Student: What is the target, and where does the binder sit on it?

Tutor: It is a bacterial DinB family protein, possibly a single domain of it. The site combines helices and loops, with many aromatic and proline side chains. Every structure and outcome we discuss is a model's prediction, untested by experiment.

Student: The target sequence is: MHRDELLASPLAFMPPARLLDGLTAEDAARTIPGVQHSIVEILAHMVYWQAWFLNRCQGVAAPMAAHAAEGWPEVTAADWDPLRAQFLSGLQRAVELPEDGRVTPPIEFPPLAEYTFNDAITHIAQHNAHHLGQIVILRQVMNLWPPPEGSYTW

The starting antibody Fv is: VH: QVQLQESGPGLVKPSETLSLTCTVSGYLIFSGHFWGWIRQPPGKGLEWIGSINYKGITMYNPSLKTRVTISVDTSKNQFSLKLSSVTAADTAVYYCARHGGDDFIFPFFFTDDFDIWGQGTMVTVSS VL: QSALTQPPSASGSPGQSVTISCTGTSSDIGGGYDVSWYQQHPGKAPKLMIYEDSKRPSGVPDRFSGSKSGNTASLTVSGLQAEDEADYYCSSRTEKFVIVFGGGTKLTVL

Co-folded model of the target and the binder:
């Protein structure tokens, strides 16, 4: 597994750092009719689950959420820059996890009880790719695409 | 259109094993959903028996866990229930149902929203 | 045995509103876990009426509404019609990944 290519570098699309660049906090918080979540809300959701998995991999307390809404924390424009920094820092933390690690203690949800660090990283990567794709489309709808440094594929 | 259909014997002798299969059409079991069995004794309420996902990971009602086996066959798009050592108390209508949305990302795939049900099959335990 | 408590019956006249309660514990409803509601007519499978405490599936009329506070969820059926006469069940999930149902409420339309 090439974690850096999967999470942080261009394997199938531009690096997340570039994809998220060039947005003001105000634009990241804009709502669009017919779209359920703003860009900042989507990023907060991504950070929530990325941090949850990383904490479980690193032995930090991360209780099971009781409700799906906990993965969608309330956020405002002011949260954009801190969330973006946390997201990008979290990608580096994920890349640096031990290759042969197992999530300990086991995740309480039975489908995830046997997770290794590679399983958690795979889950994060798929989840991130899904939501990063949503952010690209929202940026395009708002005429805020491409980011600085341009885009060659989108 | 998604449809679930229960099949299996309607009469089972005491101490034997109740065995049912749910055939899913119009949707793949290979998804983020859970596939559950629920029963209802005549004139009584609903009781969840257990559920299974496409990987074969099961959750069981603790009251039945020692007697229940749920299995999945994704190649046939079917999942099955076996309930061992049956008594008259196991006489019920047995439903299969889908629950949890595959649009929910971990950890909330296991939710109580049974949105598609089979028509139910009556199983009587009698000698 | 039901882990969630519902009144065994409820009644109302056509056009009135009726509210059915569903009371659990800190291990389920009180722990913040979702509540669903089902309608069941005699001889038929249950039908999902409310999920995630208050959301309606497509095709369910807006006179069915759900709410939750503390350990208790409520289903309100407004503008009662004869077709609303049925059994109603609530459900929730426990912290240990167990699905639990209420004992059911028979709604009679007078």

How do we refer to residues, and what holds this design in place?

Tutor: H: and L: mark the antibody's heavy and light chains, and target residues have no prefix. Numbering is sequential along each chain. At the start, CDR-H3 lies against Trp49 and its surroundings, while CDR-H1, CDR-H2 and CDR-L3 gather around Phe109, Pro110 and Pro111. CDR-L1 meets Ala66 and His67. Each round is compared with the incumbent, the best design so far.

Student: What does H:F108N do, in CDR-H3?

Tutor: Predicted affinity is about unchanged, so the starting design stays. H:Phe108 rests against Trp49, Ala65, His67 and Ala68. Asparagine loses Trp49 but keeps the others and hydrogen-bonds to the His67 backbone. Meanwhile H:Phe106 gains His127 and H:Pro107 gains Trp52. These gains may offset the missing ring.

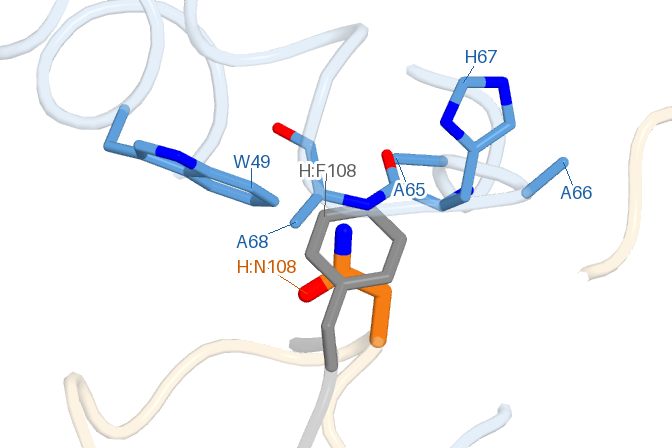
H:F108N beside Trp49, Ala65, His67 and Ala68, with the old side chain gray, the new one orange and target residues blue. In every panel, a dashed line is a polar contact in that particular model; a bond that most other predictions lack is treated as absent in the text.

Student: And L:F97R, in CDR-L3?

Tutor: That design is far less likely to bind, by the model, and is dropped. L:Phe97 lies against Glu108, Phe109 and Pro110. With arginine, no reliable pose emerges, so we cannot describe new contacts. A flexible, charged side chain is plausibly a poor substitute beside those nonpolar rings, even with a glutamate nearby.

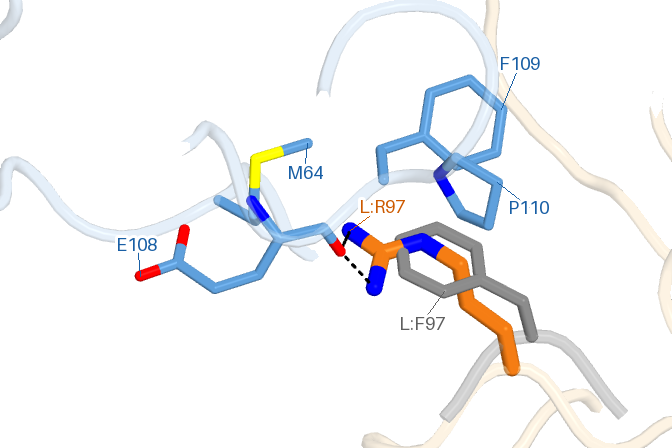
L:F97R with target Met64, Glu108, Phe109 and Pro110.

Student: What about H:M59A, in CDR-H2?

Tutor: Predicted affinity decreases. Methionine spans Phe109, Pro110 and Pro111, whereas alanine makes no lasting contact. The binder also shifts, with H:Phe108 leaving Trp49 and Ala65 for His123, and H:Phe109 reaching Trp49. The long nonpolar side chain seems to help fix the orientation, and we keep it.

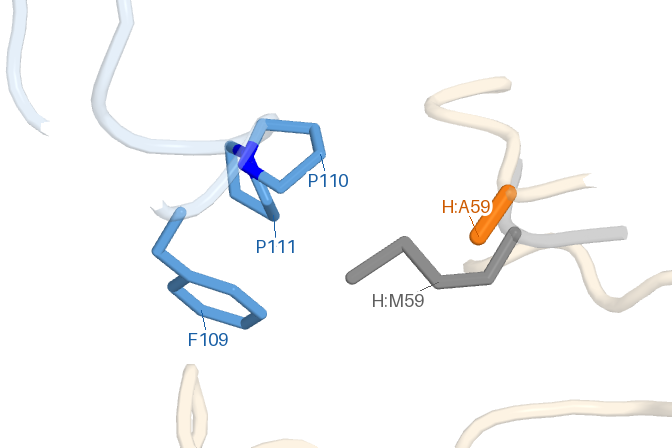
H:M59A with target Phe109, Pro110 and Pro111.

Student: How does H:F34I fare, in CDR-H1?

Tutor: It is predicted to diminish binding, so phenylalanine stays. The ring contacts Phe109 and Pro111, but isoleucine only grazes Phe109, and H:Met59 loses Pro111 too. Being hydrophobic is apparently not enough here: a broad, flat ring probably covers this surface better than a shorter, branched chain.

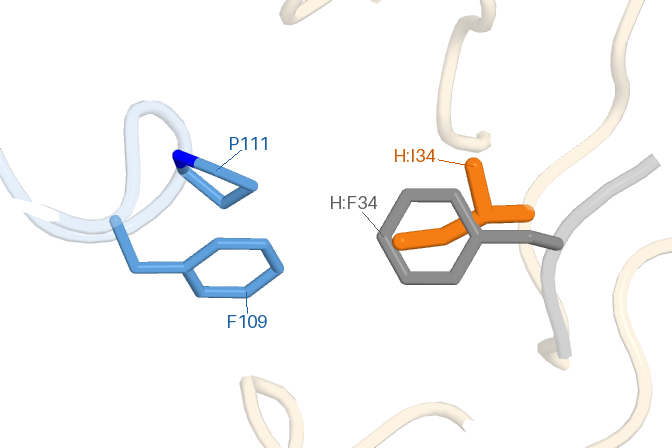
H:F34I near target Phe109 and Pro111.

Student: What happens with L:Y33R, in CDR-L1?

Tutor: By the model, it is less likely to bind, and the incumbent stands. Tyrosine sits against Ala66, which arginine hardly reaches. The neighboring L:Asp34 also loses its hydrogen bond to His67. The ring may both cover the target loop and help position its neighbor.

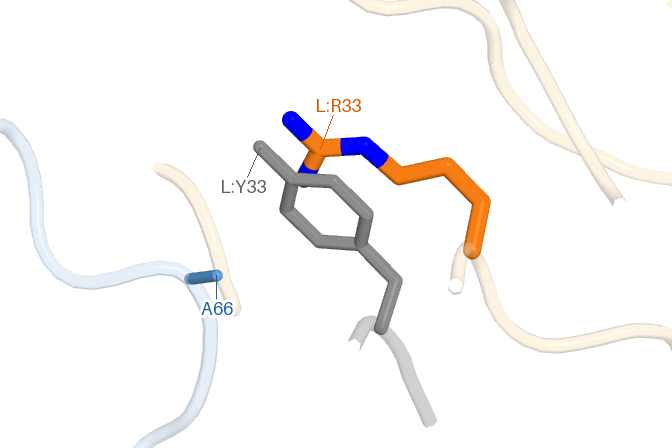
L:Y33R next to target Ala66.

Student: And L:D53Y, in CDR-L2?

Tutor: Predicted binding stays much the same, and the mutation is not kept. Aspartate has no consistent target contact, and tyrosine merely brushes His67. A larger side chain seems to add little at this edge of the interface.

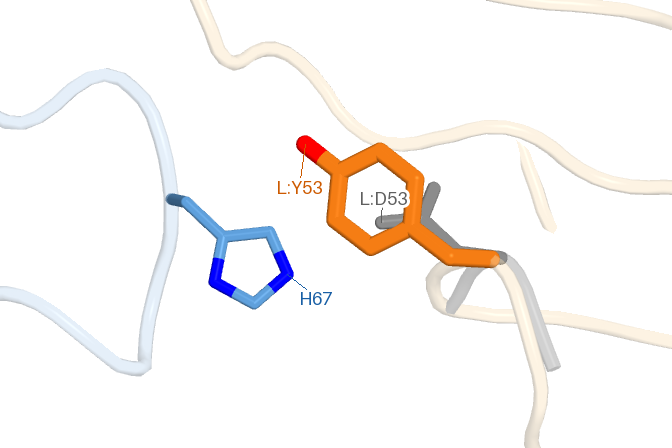
L:D53Y with target His67.

Student: What does H:I105D do, in CDR-H3?

Tutor: Predicted affinity increases, and this becomes the incumbent. Isoleucine only skims His123 and His127. Aspartate settles against His45 and hydrogen-bonds to His45, His127 and His131. Histidine rings can donate hydrogen bonds to a carboxylate, which isoleucine cannot accept. That match likely outweighs the loss of the contact between L:Phe97 and Glu108.

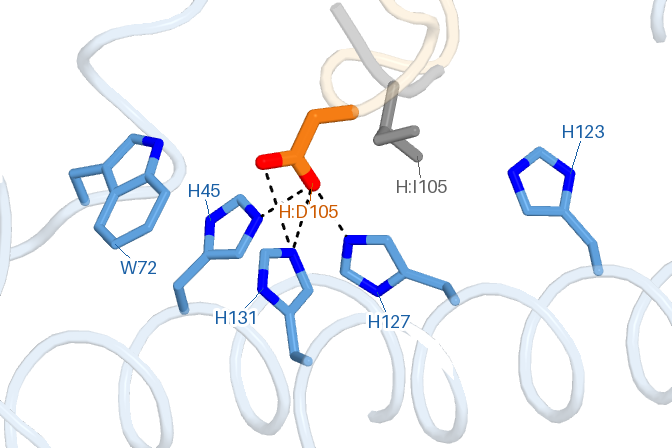
H:I105D among target His45, Trp72, His123, His127 and His131.

Student: On that background, what about H:I57G, in CDR-H2?

Tutor: It is predicted to boost binding, so the incumbent now carries H:I105D/H:I57G. Isoleucine leans on Pro110 and Pro111, while glycine scarcely touches them. However, H:Asn53 now reaches Pro111, and L:Tyr33 moves from Ala66 to His67. Removing bulk, or freeing the backbone, may let the loops settle better, though the contacts alone do not establish why.

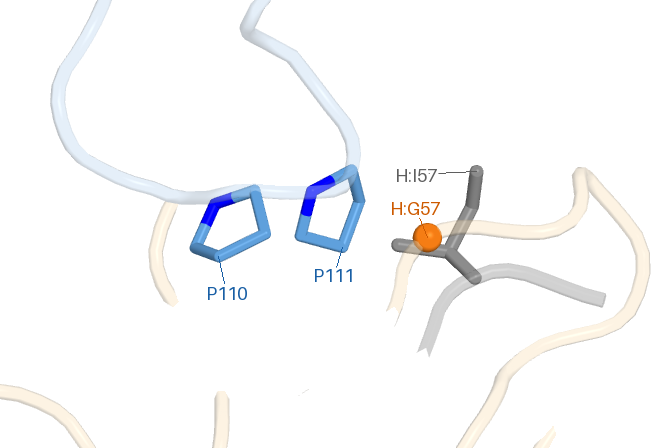
H:I57G beside target Pro110 and Pro111.

Student: How about H:P107V, in CDR-H3?

Tutor: Predicted affinity decreases sharply, and proline is retained. The incumbent's loop sits differently from the starting one: H:Pro107 now contacts Trp49 and Phe53, and H:Phe106 lies along Ala65, His67 and Ala68. Valine keeps only Trp49. H:Phe106 abandons its patch for Phe53 and His123, with a backbone hydrogen bond to the latter. Proline restricts the backbone, so it probably holds the loop in a shape that valine cannot maintain.

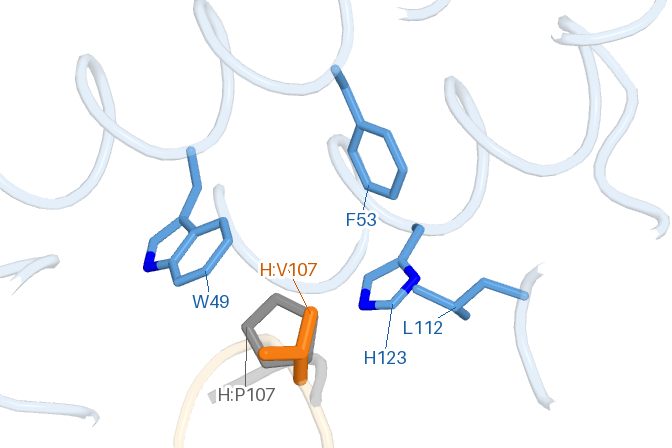
H:P107V with target Trp49, Phe53, Leu112 and His123.

Student: And H:N53I, in CDR-H2?

Tutor: This mutation is predicted to diminish binding and is set aside. Asparagine touches Pro111, but isoleucine finds no stable partner. Across the interface, L:Gly31 loses its backbone hydrogen bond to His67, L:Tyr33 slips back to Ala66, and L:Phe97 picks up Pro110. A branched side chain may fit poorly here and nudge the whole binder.

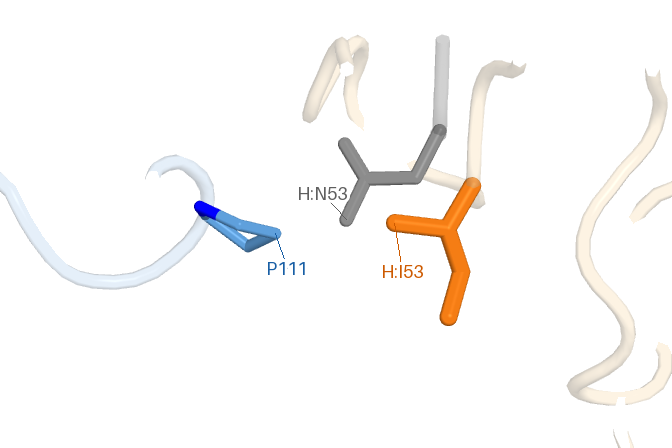
H:N53I near target Pro111.

Student: What does H:D105Q give?

Tutor: A design much less likely to bind, by the model, so aspartate stays. The hydrogen bonds to His45, His127 and His131 vanish, and glutamine makes only glancing contact with Leu112 and His123. The pose moves, and H:Phe106 loses Ala65, His67 and Ala68. Glutamine is polar, but longer and uncharged. Taken with isoleucine, this suggests the histidines favor a short, negatively charged side chain.

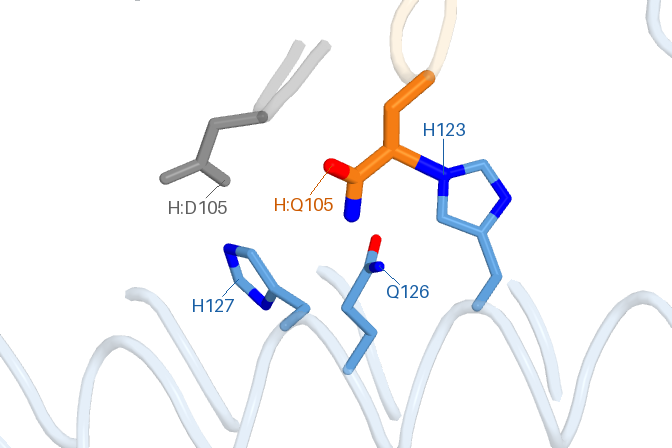
H:D105Q near target His123, Gln126 and His127, with the old binder laid onto the new pose.

Student: What about H:F108L?

Tutor: Predicted affinity decreases substantially, leaving the incumbent in place. H:Phe108 now nestles among Trp49, Trp52, Met64, Ala65, Phe109 and Leu112. Leucine retains only the tryptophans and Leu112. H:Asp105 also loses its bond to His127, and H:Phe106 moves from Ala65 and His67 toward Phe53, His123 and His127. Leucine probably underfills this pocket and unsettles the loop. Asparagine was tolerated earlier, but in the starting design, where this position had different surroundings.

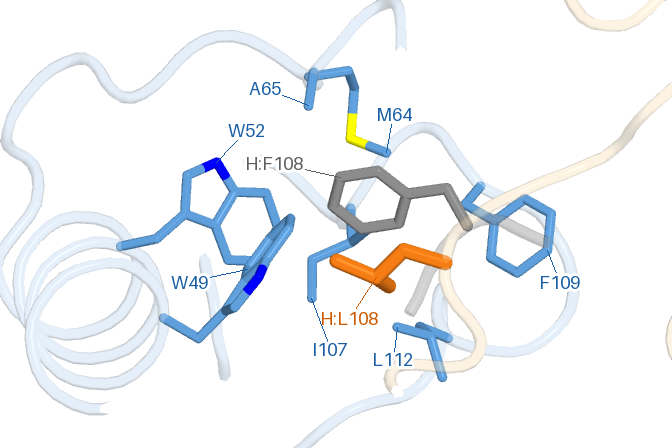
H:F108L among target Trp49, Trp52, Met64, Ala65, Phe109 and Leu112.

Student: And H:T58S, in CDR-H2?

Tutor: The model sees essentially no change in binding, and threonine remains. Either side chain makes only marginal contact with Pro110, so threonine's extra methyl group appears to matter little.

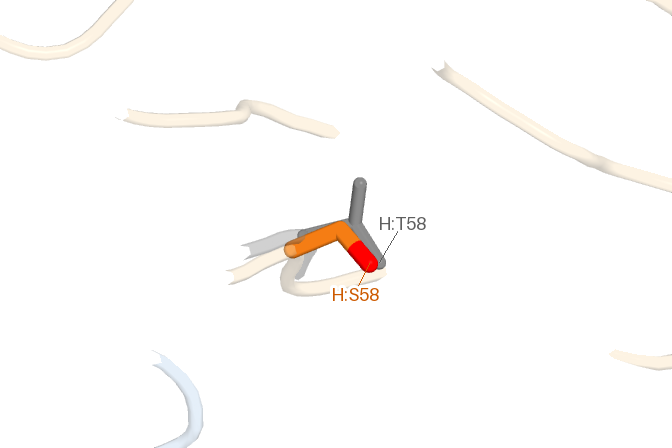
H:T58S, with no target residue close enough to be drawn.

Student: How does H:F108Y fare?

Tutor: Predicted affinity decreases, though less than with leucine, and we keep phenylalanine. Tyrosine preserves most of the pocket contacts and adds a hydrogen bond to the Ala65 backbone. Yet it loses Leu112, and L:Tyr33 loses His67. Accommodating the hydroxyl may displace the ring enough to cost more than the new bond returns.

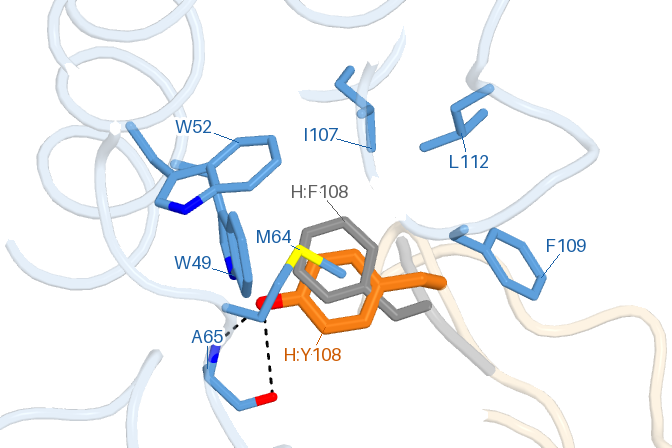
H:F108Y among target Trp49, Trp52, Met64, Ala65, Phe109 and Leu112.

Student: Which design comes out best overall?

Tutor: The one carrying H:I105D/H:I57G. By the model, it is far more likely to bind than the starting design, and its interface is predicted with confidence.

Its sequence is: VH: QVQLQESGPGLVKPSETLSLTCTVSGYLIFSGHFWGWIRQPPGKGLEWIGSINYKGGTMYNPSLKTRVTISVDTSKNQFSLKLSSVTAADTAVYYCARHGGDDFDFPFFFTDDFDIWGQGTMVTVSS VL: QSALTQPPSASGSPGQSVTISCTGTSSDIGGGYDVSWYQQHPGKAPKLMIYEDSKRPSGVPDRFSGSKSGNTASLTVSGLQAEDEADYYCSSRTEKFVIVFGGGTKLTVL

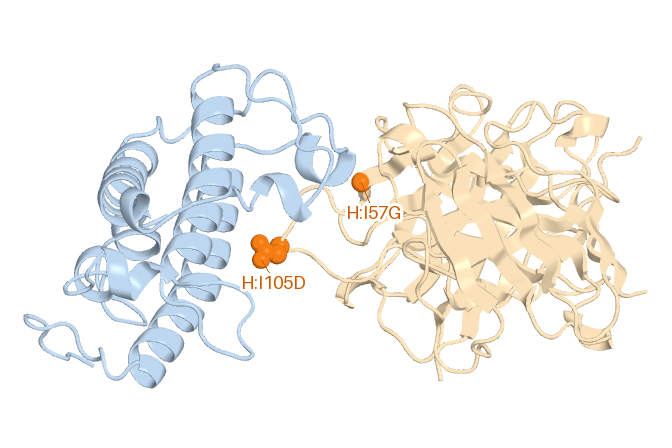
The final complex, with the target pale blue, the binder pale orange and side chains that differ from the start as orange spheres.

Student: So what does this target want from a binder?

Tutor: The predictions favor a short carboxylate at H:105, facing His45, His127 and His131. Next come H:Phe106 along Ala65, His67 and Ala68, a rigid H:Pro107 against Trp49 and Phe53, and H:Phe108 filling the pocket lined by Trp49, Trp52, Met64 and Phe109.

Around the target's Phe109 to Pro111 stretch, they favor aromatic rings at H:34 and L:97, a long nonpolar H:Met59, a compact H:Asn53 and glycine at H:57. H:Phe110 also covers Phe109, though neither it nor H:Phe106 is probed by mutation. L:Tyr33 and the L:Gly31 backbone attend to His67.

The predictions argue against arginine at L:33 or L:97, trimming H:Phe34 or H:Met59, isoleucine at H:53 or H:57, and a neutral side chain at H:105. In the final loop arrangement, avoid swapping out H:Pro107, or making H:Phe108 smaller or more polar. The mutations tried at the fringe, L:53 and H:58, make little predicted difference.